# Swaps in a nanobody against ribosomal protein eL14

The target is large ribosomal subunit protein eL14: MVFRRFVEVGRVAYISFGPHAGKLVAIVDVIDQNRALVDGPCTRVRRQAMPFKCMQLTDFILKFPHSARQKYVRKAWEKADINTKWAATRWAKKIDARERKAKMTDFDRFKVMKAKKMVSFQMYVCI

The starting nanobody, numbered sequentially along its chain, is: QVQLVETGGGLVQPGGSLRLSCAASGFTFDDYTMGWARQVPGKGLEWVSYIYTSGKANYQDSVKGRFTISRDNAKSTVYLQMNSLKPEDTAVYYCATGFYYGGSGYTADSWGQGTQVTVSS

Backbone model:
Amino acid sequence: MVFRRFVEVGRVAYISFGPHAGKLVAIVDVIDQNRALVDGPCTRVRRQAMPFKCMQLTDFILKFPHSARQKYVRKAWEKADINTKWAATRWAKKIDARERKAKMTDFDRFKVMKAKKMVSFQMYVCI
Amino acid sequence: QVQLVETGGGLVQPGGSLRLSCAASGFTFDDYTMGWARQVPGKGLEWVSYIYTSGKANYQDSVKGRFTISRDNAKSTVYLQMNSLKPEDTAVYYCATGFYYGGSGYTADSWGQGTQVTVSS
């Protein structure tokens, strides 16, 4: 494994699925081998227990003490400007490009279907 | 109940200035990132600017140096000062709370009704 991302206090993680999918959170504490206590003050994820399988670790680490209150987690997040830094990452850009590509493909498919209806209608009228 | 009310839109000539205001209620304003996005006719919604609870601000490249976002936590109000306006800035401007990057672009938890800004001769 080449990655050096560990589950640790201050680690920023991307939520892969669930009601908060697509948002970033900070790990505030490790609850057990399967769950961490997370807090996303700038991403509006209330402090809650979350299974590790629902998240993917980022390279970003915030500095705050364990069990830090939300105010200190938010302060660290804002000082590090995580929102802008995340938006600039290759990972976030790949997600954005994939979403835009999927929308274009659906739109192109819609255009083809609409054009076929118009051609069929015209041929019917000519006959 | 979260409410965001934008004011200050209108018609202005190119090169002019406008100041948008967004009055917020129904939530703890001091705890949330606030932002502005705009809907250009015939195009999608695009982010403009956001401001952290600390007052640290971020801007889309096309508005840097022309627009200034600010907040007054005592009044639960966020402002957007728009200078050197161009016809391309014509849009409906929306105030937003809980502004963040959500993997498919910037988004927010709640939006206002919007205010029209028109830049034209």
């Amino acid at each position: 494994m080449v990655f050096r991302r560990f589950v640790e206090v201050g680690r920023v993680a991307y939520i892969s699925f669930g009601p908060h999918a697509g948002k970033l959170v900070a790990i505030v504490d490790v609850i057990d081998q399967n769950r961490a206590l997370v807090d996303g003050p700038c991403t509006r994820v209330r402090r809650q227990a979350m299974p590790f399988k629902c998240m993917q670790l980022t390279d970003f680490i915030l500095k705050f003490p364990h069990s830090a209150r939300q105010k200190y987690v938010r302060k660290a997040w804002e000082k590090a400007d995580i929102n802008t830094k995340w938006a600039a990452t290759r990972w976030a850009k790949k997600i954005d490009a994939r979403e835009r590509k999927a929308k274009m493909t659906d739109f192109d498919r819609f255009k083809v279907m609409k054009a076929k209806k118009m051609v069929s209608f015209q041929m019917y009228v000519c006959i | 109940q979260v409410q965001l009310v934008e004011t200050g839109g209108g018609l202005v000539q190119p090169g002019g200035s406008l100041r948008l205001s967004c009055a917020a209620s129904g939530f703890t304003f001091d705890d949330y990132t606030m932002g502005w996005a705009r809907q250009v006719p015939g195009k999608g919604l695009e982010w403009v600017s956001y401001i952290y609870t600390s007052g640290k601000a971020n801007y889309q490249d096309s508005v840097k140096g022309r627009f200034t976002i600010s907040r007054d936590n005592a009044k639960s109000t966020v402002y957007l000062q728009m200078n050197s306006l161009k016809p391309e800035d014509t849009a409906v401007y929306y105030c937003a709370t809980g502004f963040y990057y959500g993997g498919s672009g910037y988004t927010a938890d709640s939006w206002g009704q919007g205010t029209q800004v028109t830049v034209s001769s």

All structures and binding outcomes here come from computation, not experiment.

## D31Y and G105K

With the starting design as the template, D31Y and G105K are predicted to weaken binding greatly. The binder's Asp31 forms a salt bridge with target Arg74, which tyrosine cannot reproduce, while Gly105 only grazes target Asp96. The mutant cannot be placed reliably, so either swap could be responsible.

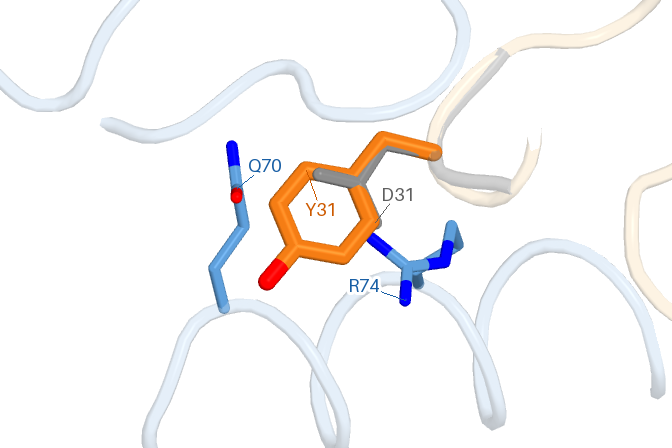
D31Y overlaid on the template's pose, with the old side chain gray, the new one orange, and target Gln70 and Arg74 blue. In every panel, a dashed line is a polar contact in that particular model; the text follows the consensus of the predictions, so the two can differ.

## Y32F and T53I

Predicted binding is much weaker with Y32F and T53I. In the template, Tyr32 rests against target Arg44, and Thr53 hydrogen-bonds to target Arg74 and Glu78. Both swaps remove a hydroxyl. Threonine's looks the costlier loss because it has polar partners, but there is no dependable pose to confirm this.

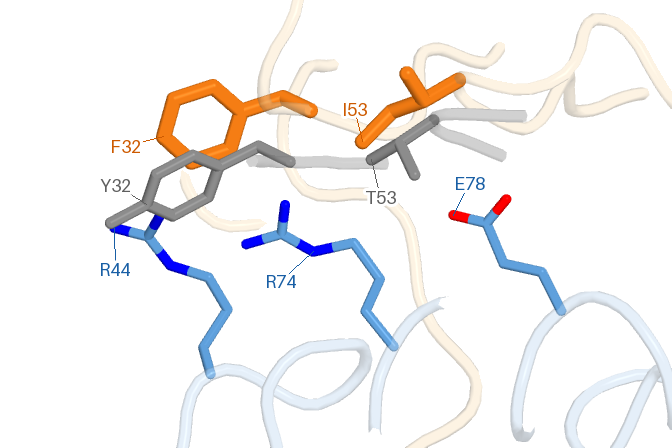
T53I and Y32F with target Arg44, Arg74 and Glu78.

## Y101L and D109S

Together, Y101L and D109S are predicted to weaken binding sharply. The binder's Tyr101 lies against target Trp86, Ala87 and Ala92, and its Asp109 pairs with target Arg44. The mutant gives up both an aromatic ring and a complementary charge, and its uncertain placement leaves their contributions unresolved.

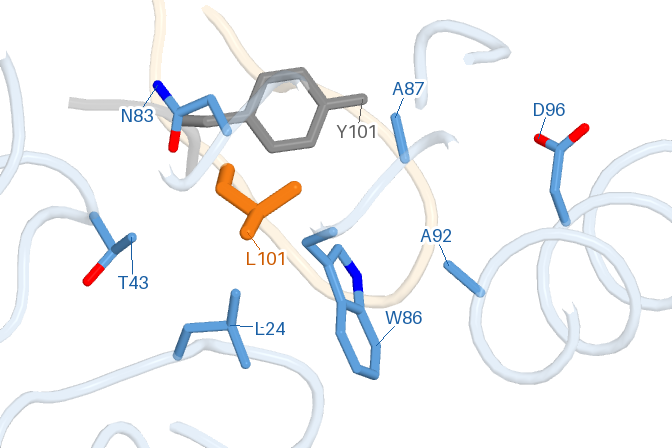
Y101L amid target residues including Trp86, Ala87 and Ala92.

## D31G and G102Q

D31G with G102Q leaves predicted binding about the same, so the template stays. Gly31 loses the salt bridge to target Arg74. Where Gly102 only brushes target Gly22, Gln102 packs against Gly22 and Lys23 and hydrogen-bonds to the Ala21 backbone. The binder's Ser104 also gains a backbone hydrogen bond to target Glu99. Gains and losses may simply cancel.

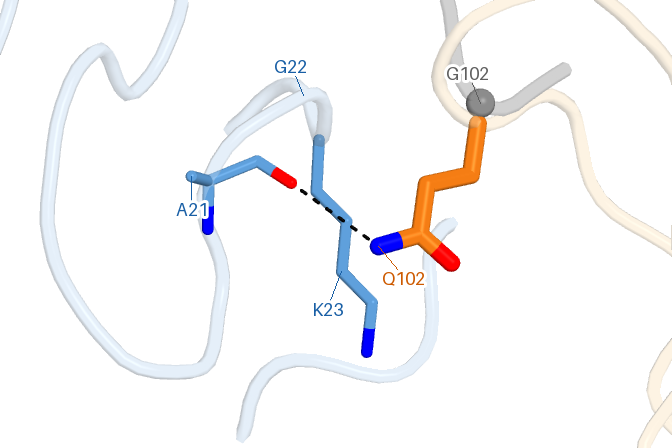
G102Q beside target Ala21, Gly22 and Lys23.

## Y32L and T53S

The Y32L and T53S mutant is predicted to bind much as the template does and is not kept. Leu32 still leans on target Arg44, suggesting that this contact needs no ring. Ser53 keeps a hydrogen bond to target Glu78 but loses the backbone bond and its contacts with Arg74, against which the binder's Asp31 now packs. A small hydroxyl side chain seems sufficient at 53.

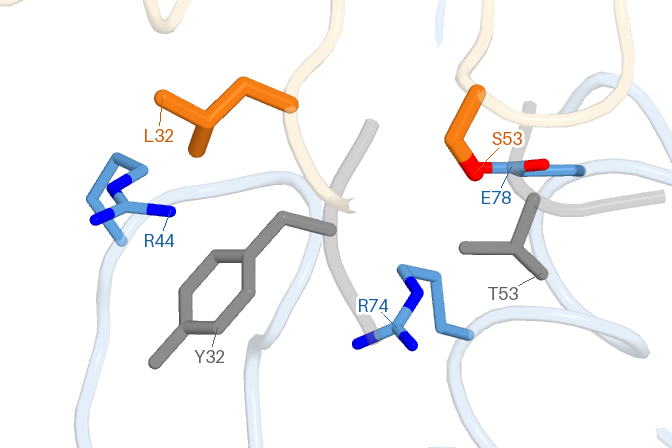
T53S and Y32L with target Arg44, Arg74 and Glu78.

## Y52W and T53I

With Y52W and T53I, predicted binding is far weaker. The template's Tyr52 fits against target Glu78, Asp81 and Asn83 and hydrogen-bonds to Asp81. Tryptophan is bulkier and lacks that hydroxyl, while isoleucine again removes the neighboring one. No reliable pose emerges, but this acidic patch plausibly prefers hydroxyl donors.

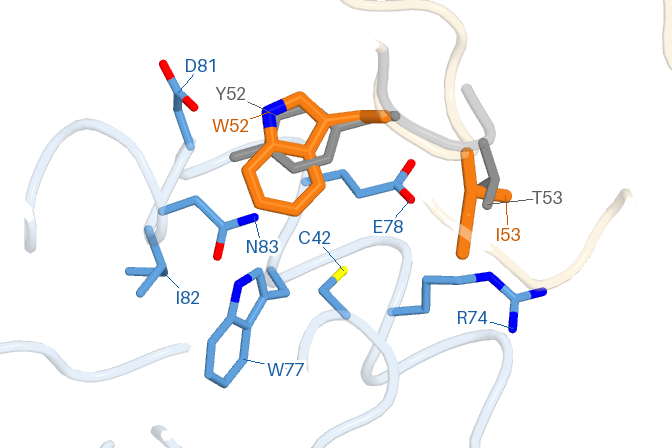
Y52W and T53I overlaid on the template's pose, near target Arg74, Glu78, Asp81 and Asn83.

## Y101S and G105P

Y101S and G105P make little difference to predicted binding, and neither is retained. Ser101 keeps only a glancing contact with target Trp86, and Pro105 has no steady partner. The nanobody shifts: its Gln39 hydrogen-bonds to target Lys111, its Tyr100 and Tyr106 meet target Gly22 and Lys103 respectively, and its Ser104 stops packing against target Glu99. The new contacts may compensate for the missing ring.

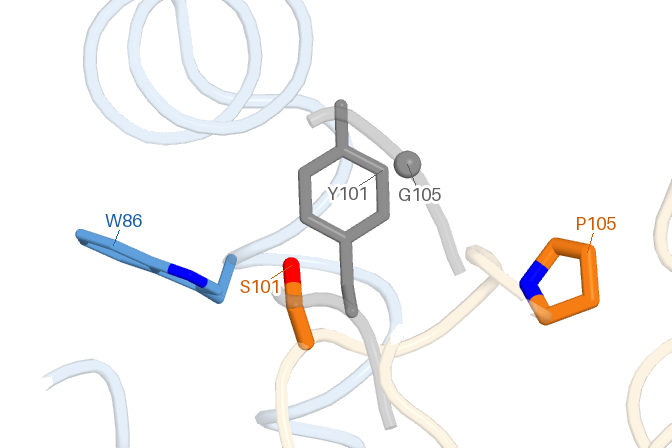
Y101S and G105P with target Trp86, the template overlaid on the mutant's pose.

## S54R and K56N

S54R plus K56N is predicted to weaken binding. The binder's Ser54 holds target Glu78 through side-chain and backbone hydrogen bonds, and Lys56 lies against target Asp81. Arginine suits these acids in charge but may be too long to replace serine, while asparagine shortens and neutralizes position 56. The mutant's own contacts are uncertain.

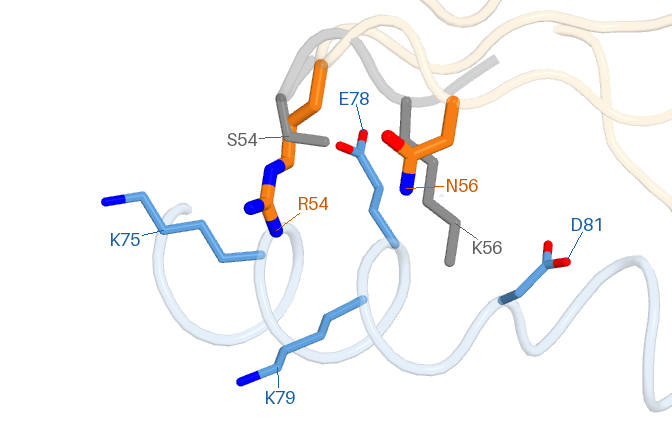
S54R and K56N near target Lys75, Glu78, Lys79 and Asp81.

## N58S and Y101L

Predicted binding is weaker for N58S with Y101L, and the pose is doubtful. Serine may be too short to preserve Asn58's hydrogen bond to target Thr84, and leucine may fit the target's Trp86 patch less well than tyrosine. Ring loss alone is an incomplete explanation, since Ser101 is tolerated alongside Pro105.

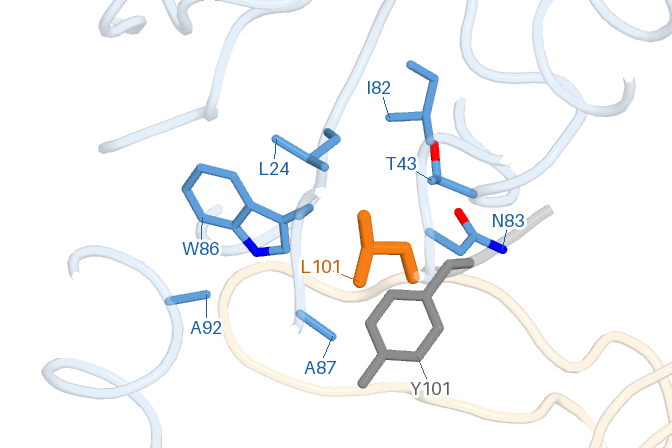
Y101L with nearby target residues including Asn83, Trp86, Ala87 and Ala92.

## D31A and Y50H

Combining D31A and Y50H gives much weaker predicted binding, with no trustworthy pose. Alanine cannot form the salt bridge to target Arg74. Histidine replaces Tyr50, which packs against target Asn83 and hydrogen-bonds to the side chain and backbone of Thr84. Because the Gly31 mutant tolerates losing the bridge, suspicion falls on the smaller, more polar ring at 50, though that swap is not isolated.

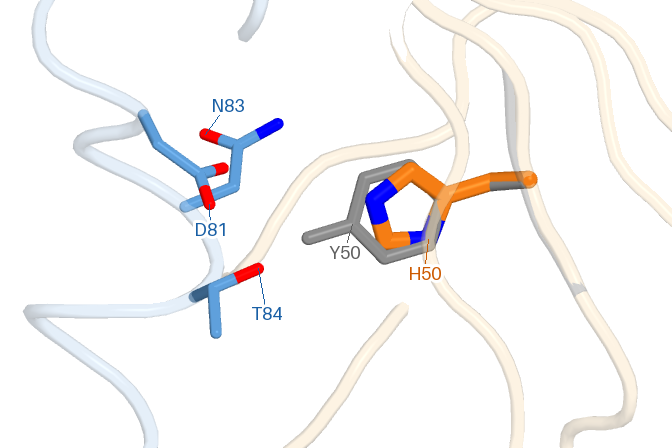
Y50H overlaid on the template's pose, beside target Asp81, Asn83 and Thr84.

## D31E and N58Y

The swaps D31E and N58Y are predicted to weaken binding. Glutamate preserves the charge facing target Arg74 but lengthens its reach, and tyrosine puts a large ring where Asn58 hydrogen-bonds to target Thr84. Either could upset the local geometry; the model is too uncertain to say which.

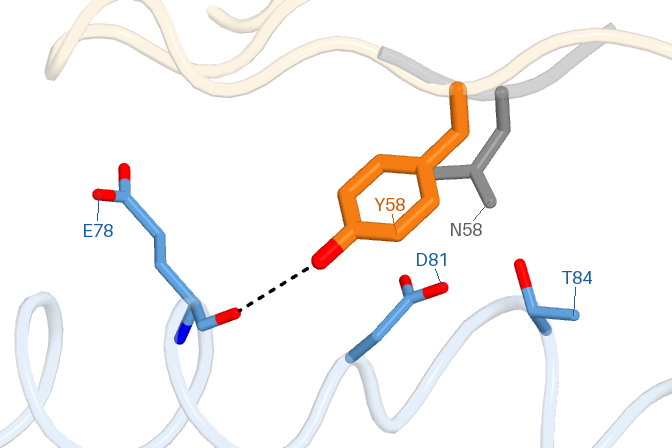
N58Y near target Glu78, Asp81 and Thr84.

## Y50F and D109E

Y50F and D109E are predicted to strengthen binding, and this mutant becomes the template. Phe50 stays against target Asn83 while giving up the hydrogen bonds to Thr84, so the ring appears to matter more than the hydroxyl. Glu109 retains both the packing and the salt bridge with target Arg44. Its extra length may ease that pairing, but the contacts do not explain the gain.

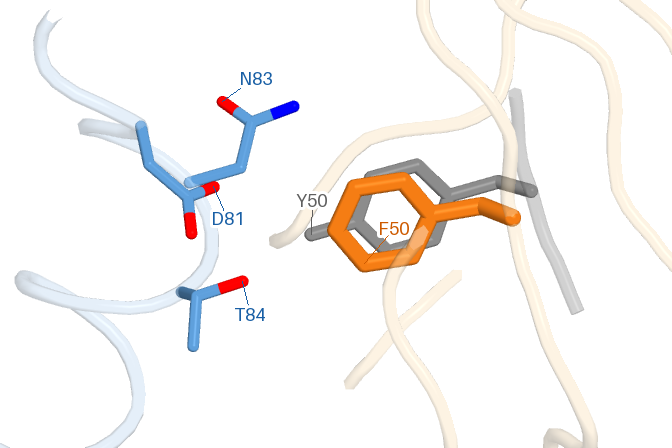
Y50F beside target Asp81, Asn83 and Thr84.

## F99I and Y106M

Against the new template, F99I with Y106M has far weaker predicted binding. The binder's Phe99 only skims target Cys42 and Asn83, while Tyr106 rests on target Ala87. These rings may also support the shape of the CDR3 loop, though the mutant yields no convincing pose to check.

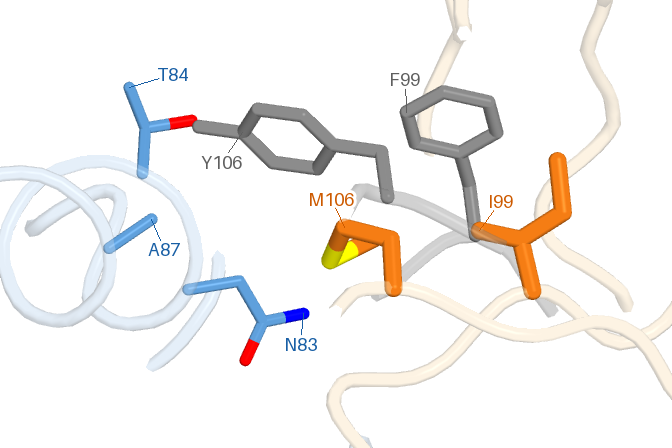
Y106M and F99I with target Asn83, Thr84 and Ala87.

## T33V and F99Y

Predicted binding is stronger with T33V and F99Y, and both pass into the template. Thr33 has no stable target contact, whereas the similarly sized, nonpolar Val33 packs against target Cys42. Tyr99, like phenylalanine, stays at the fringe of target Cys42 and Asn83. The new hydrophobic contact is a plausible cause, but the two swaps are not separated.

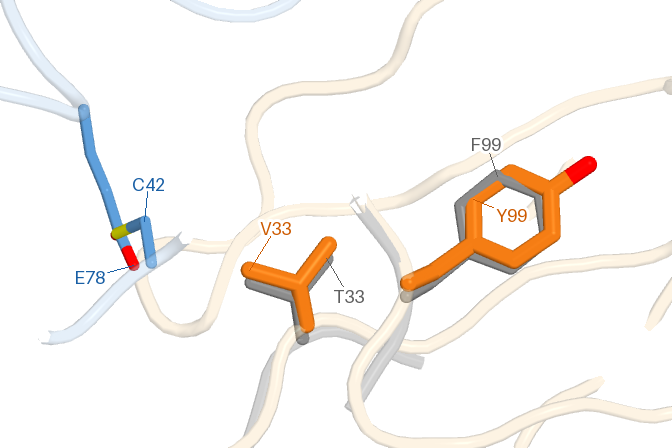
F99Y and T33V with target Cys42 and Glu78.

## F50Q and G98Q

The F50Q and G98Q pair is predicted to weaken binding substantially. Gln50 replaces the ring lying on target Asn83 with a flexible polar chain. Gln98 adds bulk where glycine scarcely reaches target Arg44, possibly crowding the base of CDR3. Without a secure pose, both explanations remain tentative.

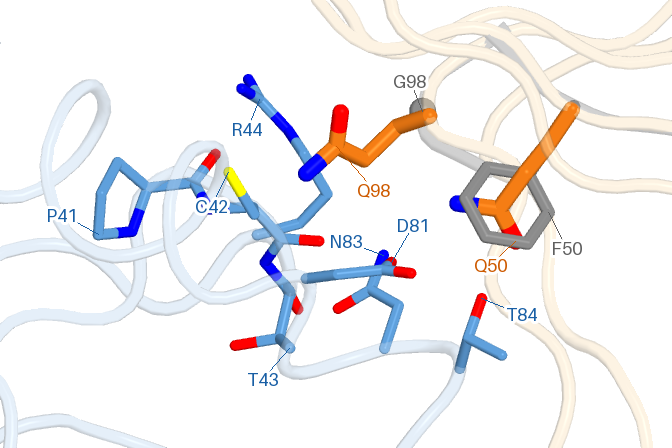
F50Q and G98Q overlaid on the template's pose, near target Cys42, Arg44, Asn83 and Thr84.

## Y99M and G103R

Y99M and G103R are predicted to strengthen binding greatly, and both are kept. Met99 remains as marginal to target Cys42 and Asn83 as tyrosine. In this template, Gly103 makes a backbone-to-backbone hydrogen bond with target Gly22. Arg103 instead bonds to the backbone of target Asp96, as glycine does in the starting design, and packs against Ala21, Gly22, Ile95 and Glu99. Its long side chain probably helps by spanning two stretches of the target, with no salt bridge evident, although Met99 may contribute too.

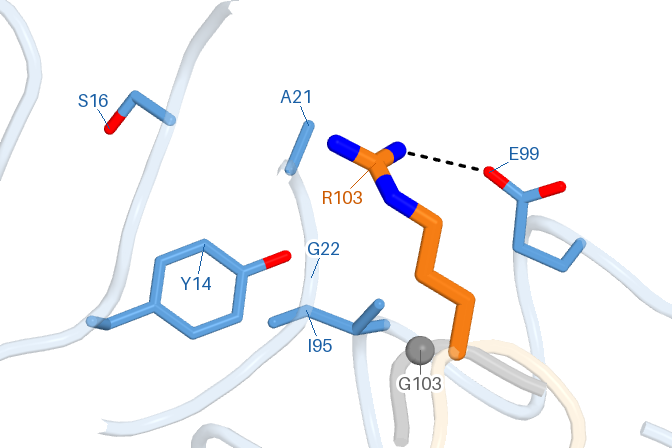
G103R among target Tyr14, Ser16, Ala21, Gly22, Ile95 and Glu99.

## What eL14 wants from a binder

The best design carries T33V, Y50F, F99M, G103R and D109E, and its predicted binding is far stronger than the starting nanobody's, with a confidently modelled interface.

Its sequence is: QVQLVETGGGLVQPGGSLRLSCAASGFTFDDYVMGWARQVPGKGLEWVSFIYTSGKANYQDSVKGRFTISRDNAKSTVYLQMNSLKPEDTAVYYCATGMYYGRSGYTAESWGQGTQVTVSS

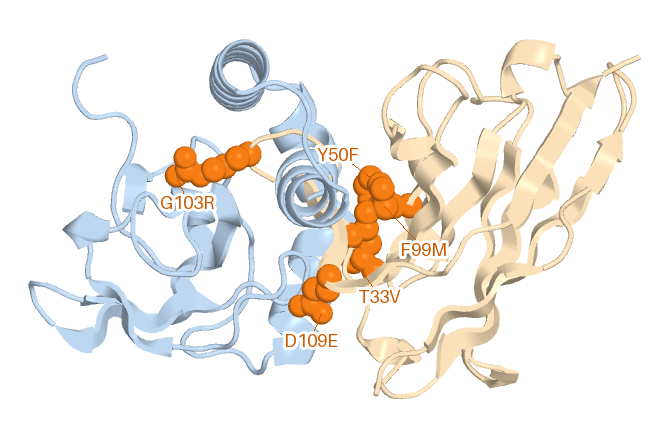
The final complex, with the target pale blue, the binder pale orange and side chains that differ from the start as orange spheres.

The predictions favor a polar CDR2 facing the target from Arg74 to Thr84: tyrosine at binder position 52, small hydroxyl residues at 53 and 54, and Lys56 and Asn58 alongside. Acids at binder positions 31 and 109 complement target Arg74 and Arg44, although the bridge from 31 can be lost when other contacts are gained.

For packing, they favor phenylalanine at 50 against target Asn83, valine at 33 against Cys42, and arginine at 103 between the Ala21 and Ile95 regions. The binder's Tyr100 covers target Lys23 and Thr43, while its Tyr101 and Tyr106 cover the patch around target Ala87. Position 32 accepts tyrosine or leucine, and 99 accepts an aromatic residue or methionine.

The predictions disfavor mutants with histidine or glutamine at 50, isoleucine at 53, leucine at 101, or serine or tyrosine at 58, as well as the pairs S54R with K56N and F99I with Y106M. Every swap comes with a partner, so preferences at individual positions remain inferences.